A histidine sits amid methionines on the helical face of a DUF305 domain-containing protein, a polar ring on a largely oily surface. This protein is the target, and the binder is an 89-residue minibinder. All structures and binding outcomes here are computed predictions, not measurements.

Target sequence: MQKTPNAAPHSHEASTTSSLGNSEASEAYRRVNERMHKDMMTDATGDADVDFMRGMIPHHQGAIDMAKVALQYGKDPIVRALAEDVIRAQEGEITMMQEWLDARVS

Starting binder sequence: SNNMSPEEEFYYFLVNMYAWDAYMAARYGYGELARMALERAEDSYKQFVEEFGPDDPAVKEAREAAEAIVKKTEKELEKVDAKEKKKKS

Folding the sequences together gives this model.
Amino acid sequence: MQKTPNAAPHSHEASTTSSLGNSEASEAYRRVNERMHKDMMTDATGDADVDFMRGMIPHHQGAIDMAKVALQYGKDPIVRALAEDVIRAQEGEITMMQEWLDARVS
Amino acid sequence: SNNMSPEEEFYYFLVNMYAWDAYMAARYGYGELARMALERAEDSYKQFVEEFGPDDPAVKEAREAAEAIVKKTEKELEKVDAKEKKKKS
């Protein structure tokens, strides 16, 4: 199976039946990656700045969604704190990108 | 055979997602954003190493995948810098 250039890295497909302890988390990360890729597939407008911002917003949402998986399955308090920081930072950047887009389209 | 914990998998994705951000920004001509994203990838990688050690298989895989993306990003940044020099001349 070929990977696209804008796909996030996939985790280990070879870790199927012998990896029962991490199967739920790995599946959750996989679903986030697939949804992120789908949401990044938008029609180009021909404006490079608009096309870039439109592609970056779903990628940032993917990072938020992966952080939520880490909070659901991760136990290490350092990693959980990082995930919370990622959510806050990425939400702020999405807001800024969306405001930039609204100003240009409106 | 190698199974990542949820924590390792999060770091792995984060490092590579920031590296991918840098590549996309560079491809679209956003040199400053690309460099900021490279710093985030590096900072995330350093945190991954600090928690799991440089010999952890997931750390090694993250470094290798990210290094490939970083090389592509640097090539794109050379094109961005060259265009800026042409505008100034």

The binder's first helix makes most of the contacts. At one end, its Glu7 meets the target loop from Gly74 to Asp76, and its Phe10 lies among the target's Met66, Ala67, Ala70, Leu82 and Ala83. Midway, its Met17, Trp20 and Asp21 surround that histidine, the target's His59. At the far end, its Ala25 and Tyr28 cover the target's Phe52. Every mutation is made in the binder and judged against the running best, initially the starting design.

Would the binder bind better or worse with glutamine in place of Glu9, glutamate in place of Asp21 and phenylalanine in place of Leu33? Better, by prediction, and this becomes the running best. Gln9 keeps the old contacts with the target's Ser26 and Tyr29. The longer Glu21 hydrogen bonds to the target's His60 as well as His59, and Phe33 rests against the target's Phe52, which leucine only grazed. Either gain could explain the result.

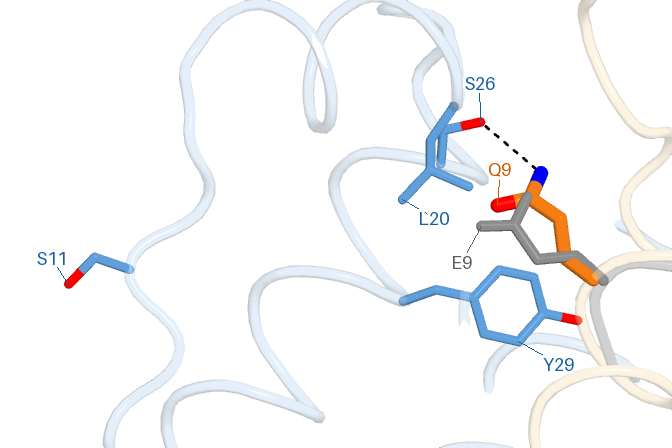
Glutamine (orange) in place of Glu9 (gray), with target residues including Ser26 and Tyr29 in blue. These views use one predicted model apiece and draw its polar contacts as dashes; the text goes by what most predictions agree on, which may be fewer bonds.

Is binding gained or reduced with threonine in place of Glu7 and leucine in place of Glu21? Greatly reduced, the prediction says. The variant cannot be placed reliably on the target. Glu7 bonded to the target loop's backbone and Glu21 to both target histidines, so either loss may matter.

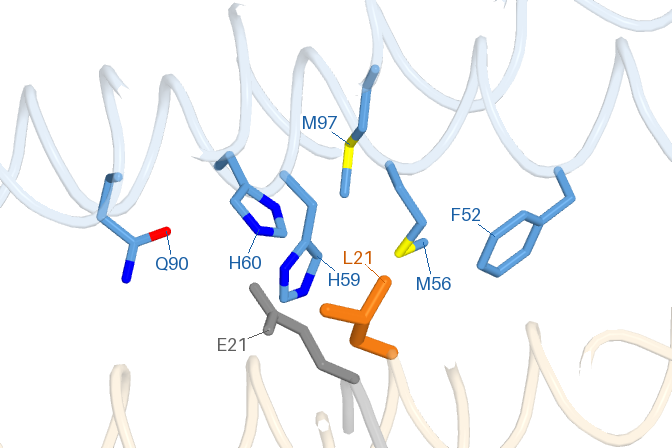
Leucine in place of Glu21, near the target's Met56, His59 and His60.

Does the variant with histidine in place of Glu7 and leucine in place of Phe33 lose affinity? Yes, much predicted affinity is lost, and no dependable complex emerges. Leucine already served at position 33 in the starting design, so suspicion falls mainly on losing Glu7's hold on the target loop.

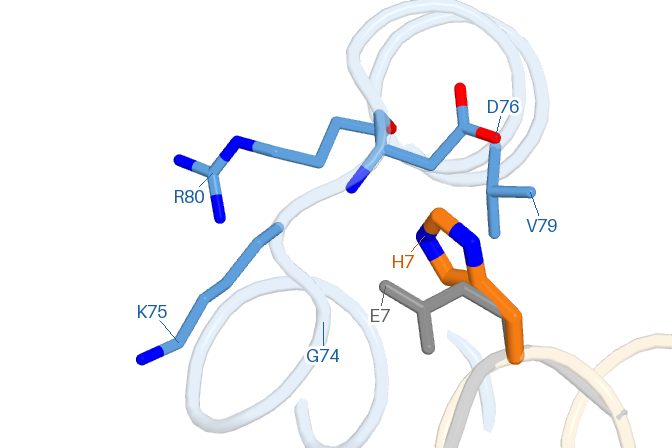
Histidine in place of Glu7, laid onto the earlier design's pose beside the target's Lys75, Asp76 and Val79.

Would binding be better or worse with alanine in place of Tyr18? Far worse, in the prediction, with the binder's position left uncertain. Tyr18 only brushes the target's Val86 and Gln90, so its contacts do not explain this. Perhaps the ring supports the binder's own fold.

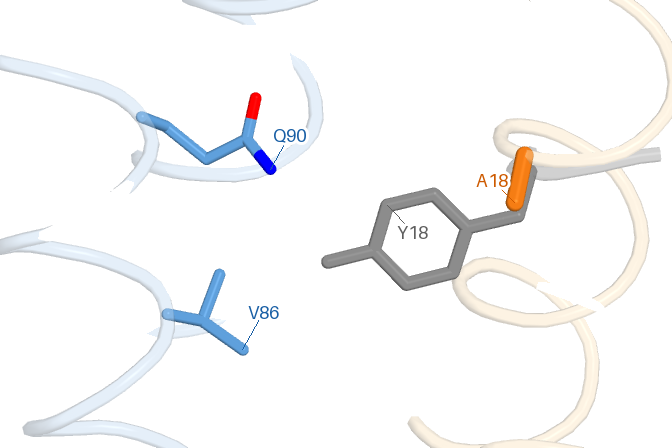
Alanine in place of Tyr18, near the target's Val86 and Gln90.

Is binding gained or reduced with asparagine in place of Met17 and histidine in place of Asp56? Predicted binding is gained, and both mutations join the running best. Met17 lay against the target's His59 and Ala63, whereas Asn17 hydrogen bonds to His59. Binder position 56 has no lasting target contact before or after, so the new bond is the likelier cause, though neither mutation is tested alone.

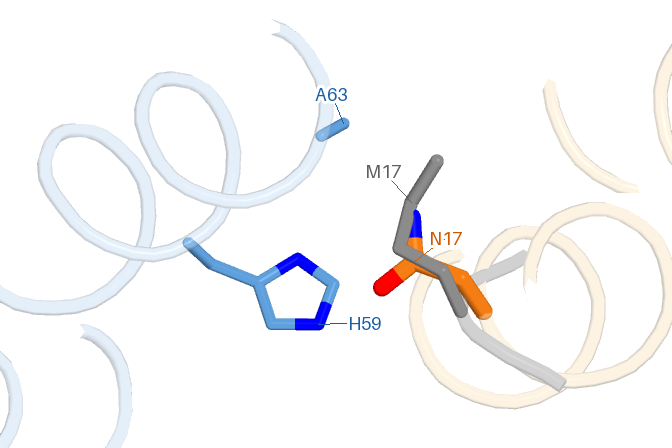
Asparagine in place of Met17, beside the target's His59 and Ala63.

Does the variant with leucine in place of Phe10 and aspartate in place of Leu14 lose affinity? Yes, computed affinity falls steeply, and no trustworthy arrangement is found. Leucine offers less bulk than the ring it replaces, while aspartate brings a charge to where Leu14 met the target's Leu82 and Val86. Both plausibly suit this nonpolar patch poorly.

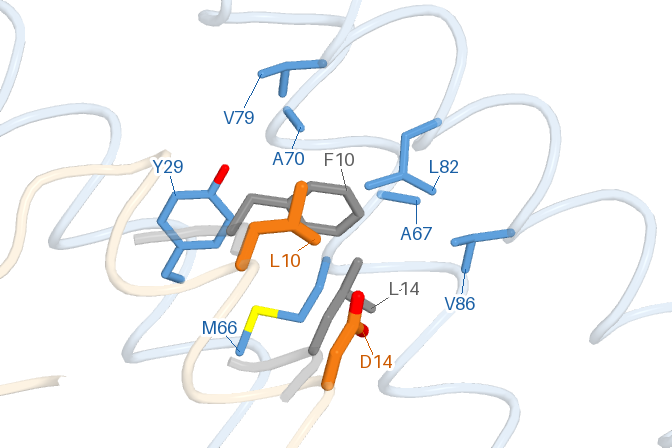
Leucine in place of Phe10 and aspartate in place of Leu14, near the target's Met66, Leu82 and Val86.

Would the binder bind better or worse with phenylalanine in place of Tyr11? Worse, according to the prediction, so tyrosine stays. Both rings lean on the target's Val79 and Leu82. The hydroxyl evidently contributes something that these contacts do not reveal.

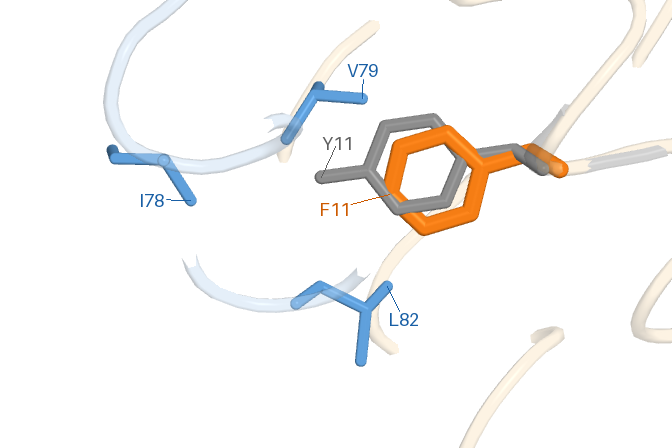
Phenylalanine in place of Tyr11, beside the target's Ile78, Val79 and Leu82.

Is binding gained or reduced with leucine in place of both Met4 and Ala25, and aspartate in place of Arg40? Sharply reduced, as modelled. Binder position 4 remains peripheral, but Asp40 gives up arginine's salt bridge to the target's Glu93. Leu25 keeps alanine's contact with the target's Phe52 while the binder's Phe33 loses its own, suggesting crowding as a second cost.

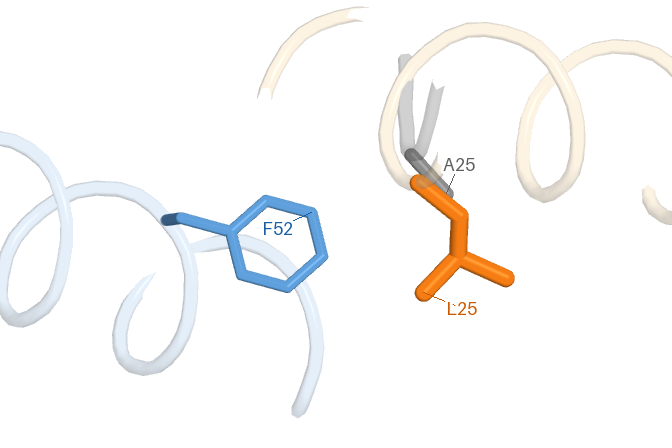
Leucine in place of Ala25, beside the target's Phe52.

Does the variant with lysine in place of Met36 and aspartate in place of Gln47 lose affinity? No, predicted affinity is about the same. Lys36 forms a salt bridge with the target's Glu93, which methionine hardly reached, and Asp47 drops faint contacts with the target's Ile78 and Leu82. The added charge pair brings no net benefit, and neither mutation is kept.

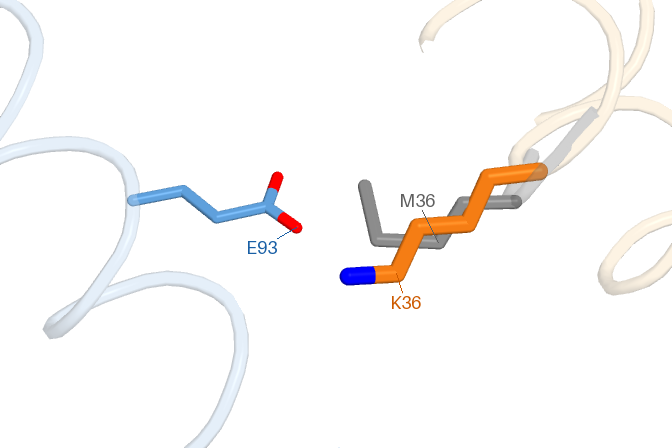
Lysine in place of Met36, beside the target's Glu93.

Would binding be better or worse with asparagine in place of Glu7? Much worse, by prediction. Glutamate nestles against the target's Gly74, Asp76 and Val79 and hydrogen bonds to the backbone of Lys75 and Asp76. Asparagine retains only the Val79 contact. This lone mutation shows that the position matters, and suggests that a neutral amide holds the loop less well than a carboxylate.

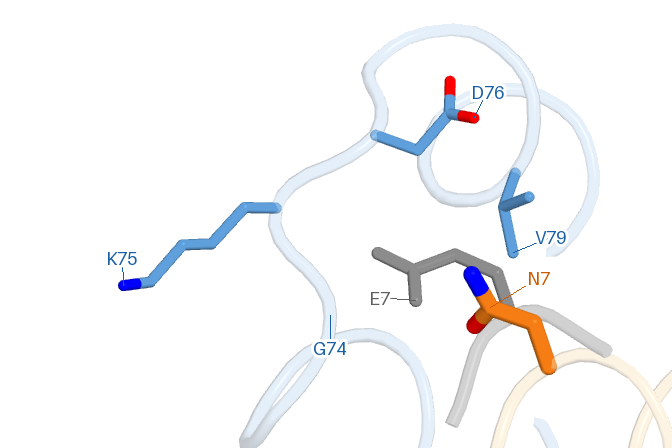
Asparagine in place of Glu7, with the target's Gly74, Lys75, Asp76 and Val79.

Is binding gained or reduced with leucine in place of Phe10 and phenylalanine in place of Leu14? Predicted binding is heavily reduced, with no convincing fit to the target. The swap preserves the overall hydrophobicity facing the target's Leu82 and its neighbours, so the placement of the large ring probably matters.

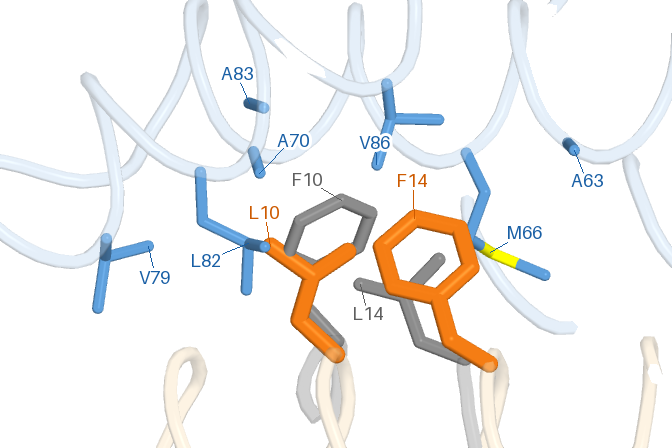
Leucine in place of Phe10 and phenylalanine in place of Leu14, near the target's Met66, Leu82 and Val86.

Does the variant with tyrosine in place of Glu7, lysine in place of Met36 and histidine in place of Glu51 lose affinity? Yes, a large loss is predicted. Yet Tyr7 reproduces glutamate's loop contacts, His51 removes a like charge near the target's Asp76, and Lys36 skims the target's Glu93 as methionine did. The contacts leave the loss unexplained, although the missing negative charge at position 7 is a candidate.

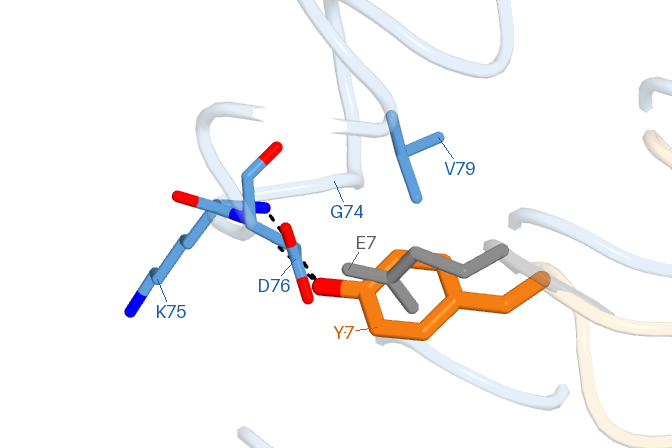
Tyrosine in place of Glu7, with the target's Gly74, Lys75, Asp76 and Val79.

Would the binder bind better or worse with proline in place of Phe13, leucine in place of Phe33 and histidine in place of Gln47? Far worse, as computed, and its placement is unresolved. In the running best, Phe13 covers the target's Ala63 and Met66, Phe33 reaches the target's Phe52, His60 and Met97, and Gln47 is marginal. Besides removing both rings, the variant puts proline inside the main binding helix, which may distort it.

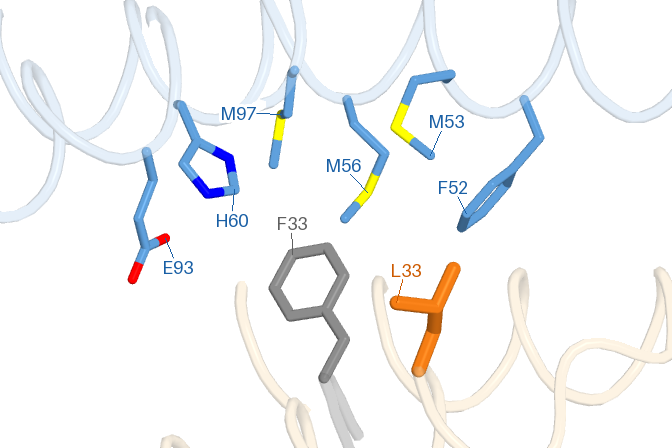
Leucine in place of Phe33, near the target's Phe52, His60 and Met97.

Is binding gained or reduced with alanine in place of Glu7, leucine in place of Gln9 and valine in place of Phe10? Severely reduced, in a prediction that yields no reliable complex. The new side chains cannot make Glu7's bonds to the target loop or Gln9's to the target's Ser26, and valine is much smaller than phenylalanine. Their separate costs are unknown.

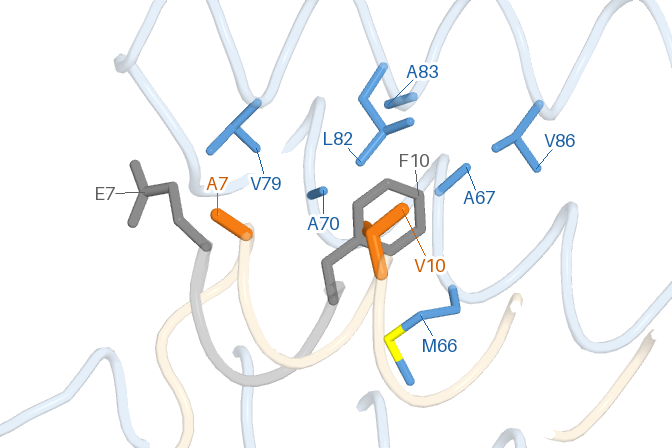
Valine in place of Phe10 and alanine in place of Glu7, near the target's Met66, Ala70 and Val79.

Does the variant with asparagine in place of Tyr18, phenylalanine in place of Glu21 and valine in place of Tyr30 lose affinity? Yes, expected affinity drops a long way. Phe21 still touches the target's His59 and His60 and adds Met56, but offers no polar group. Val30 keeps the target's Phe52 while losing Met53 and a hydrogen bond to Asp49. Asn18 has no stable target contact, and removing Tyr18 has already proved costly on its own.

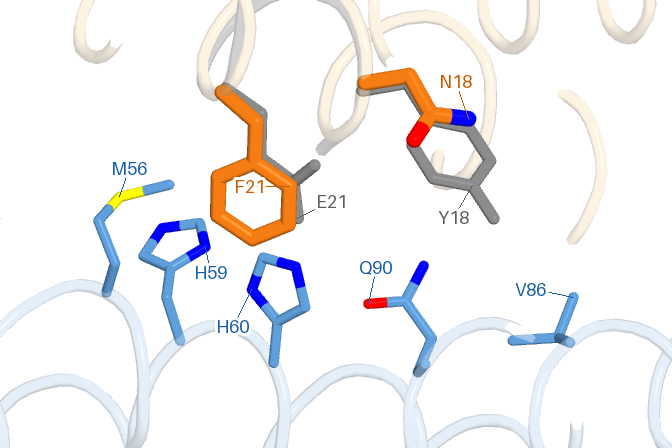
Phenylalanine in place of Glu21 and asparagine in place of Tyr18, near the target's His59, His60 and Val86.

Would binding be better or worse with histidine in place of Ser5, tyrosine in place of Phe10 and tryptophan in place of Met24? Worse, the prediction indicates. His5 loses a glancing contact, Tyr10 adds the target's Tyr29, and Trp24 spreads over the target's Met40, Phe52, Gly55 and Met56, where methionine made little contact. However, the binder shifts, its Phe13 leaves the target's Ala63, and its Leu14 leaves the target's Val86. Its Asn17 now bonds to the target's His59 through backbone instead of side chain. Extra bulk may unseat the existing fit.

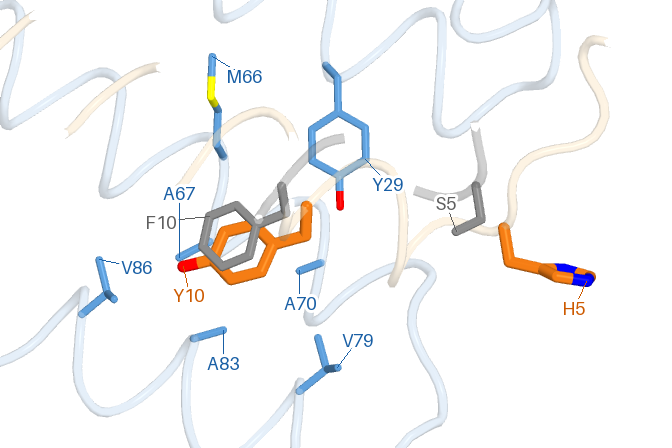
Tyrosine in place of Phe10 and histidine in place of Ser5, with the target's Tyr29, Met66 and Ala70.

Is binding gained or reduced with serine in place of Asn3, valine in place of Phe10 and tyrosine in place of Phe13? Greatly reduced, by prediction, with no settled binding position. Asn3 scarcely meets the target's Asn22, so the likelier causes are the changes to the two rings that rested on the target's Met66.

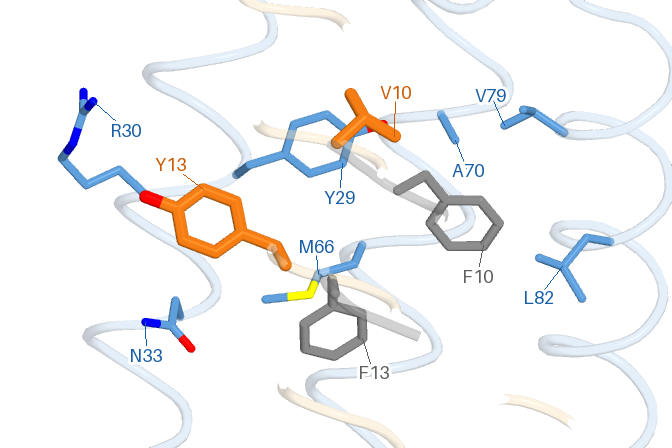
Valine in place of Phe10 and tyrosine in place of Phe13, near the target's Tyr29, Asn33 and Met66.

Does the variant with glutamate in place of Trp20 lose affinity? No, it gains predicted affinity and becomes the running best. Tryptophan lay across the target's Met40, Met56 and His59, whereas glutamate hydrogen bonds to His59. The binder's Met24 now settles against the target's Met40 and His59, and the binder's Glu21 against the target's Met56. The smaller side chain seems to give the histidine a polar partner while its neighbours take over the packing.

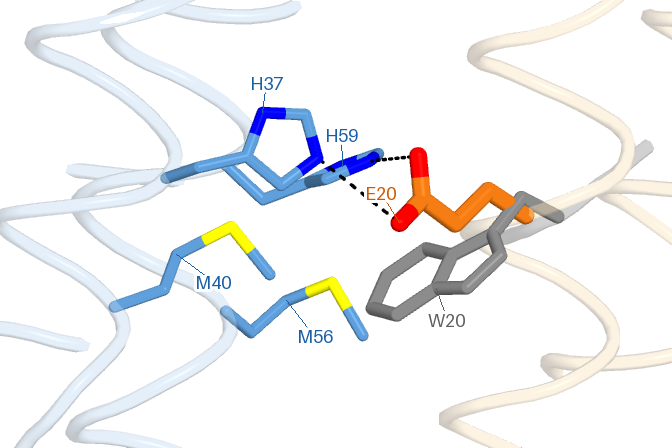
Glutamate in place of Trp20, with the target's His37, Met40, Met56 and His59.

Would the binder bind better or worse with aspartate in place of Glu7? Neither, it is expected to be similar, and Glu7 stays. Aspartate preserves the contacts with the target loop, including the backbone hydrogen bonds. Since the similarly sized asparagine fares so poorly, charge appears to matter more than length here.

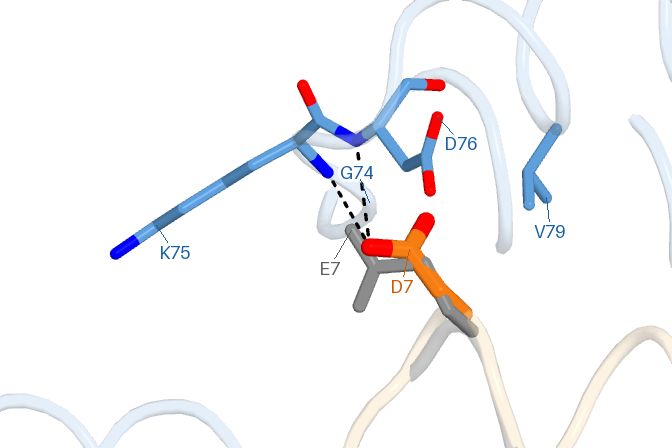
Aspartate in place of Glu7, with the target's Gly74, Lys75, Asp76 and Val79.

The best design overall carries Gln9, Asn17, Glu20, Glu21, Phe33 and His56. It is predicted to bind far better than the start, with a confidently modelled interface.

Final binder sequence: SNNMSPEEQFYYFLVNNYAEEAYMAARYGYGEFARMALERAEDSYKQFVEEFGPDHPAVKEAREAAEAIVKKTEKELEKVDAKEKKKKS

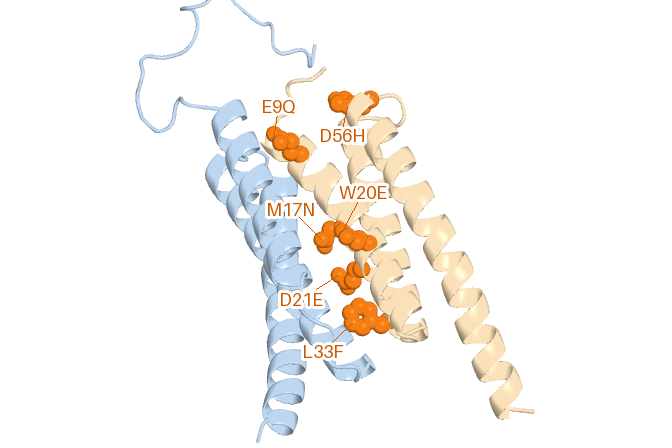
The final complex, with the target pale blue, the binder pale orange and side chains that differ from the start as orange spheres.

Against this target, the predictions favor a helix with polar side chains around the target's His59 and His60: asparagine at binder position 17 and glutamate at 20 and 21, with Met24 covering the nearby target methionines. Of these, only Glu20's benefit is isolated. At binder position 7 they favor a carboxylate, either glutamate or aspartate, to hold the backbone of the target's Lys75 and Asp76.

Between those polar sites, they favor the binder's Phe10, Tyr11, Phe13 and Leu14 on the nonpolar patch around the target's Met66 and Leu82, and they favor keeping the binder's Tyr18 despite its sparse contacts. On the weaker evidence of combined mutations, they prefer a small Ala25 with aromatic Tyr30 and Phe33 on the binder around the target's Phe52, and the binder's Arg40 opposite the target's Glu93.

The predictions argue against removing the charge at binder position 7 or either tyrosine at 11 and 18. Less directly, they discourage shrinking the ring at 10, placing charge or extra bulk at 14, making 21 hydrophobic, and putting proline in the binding helix. Added contacts alone do not ensure better predicted binding, particularly when they displace those already there.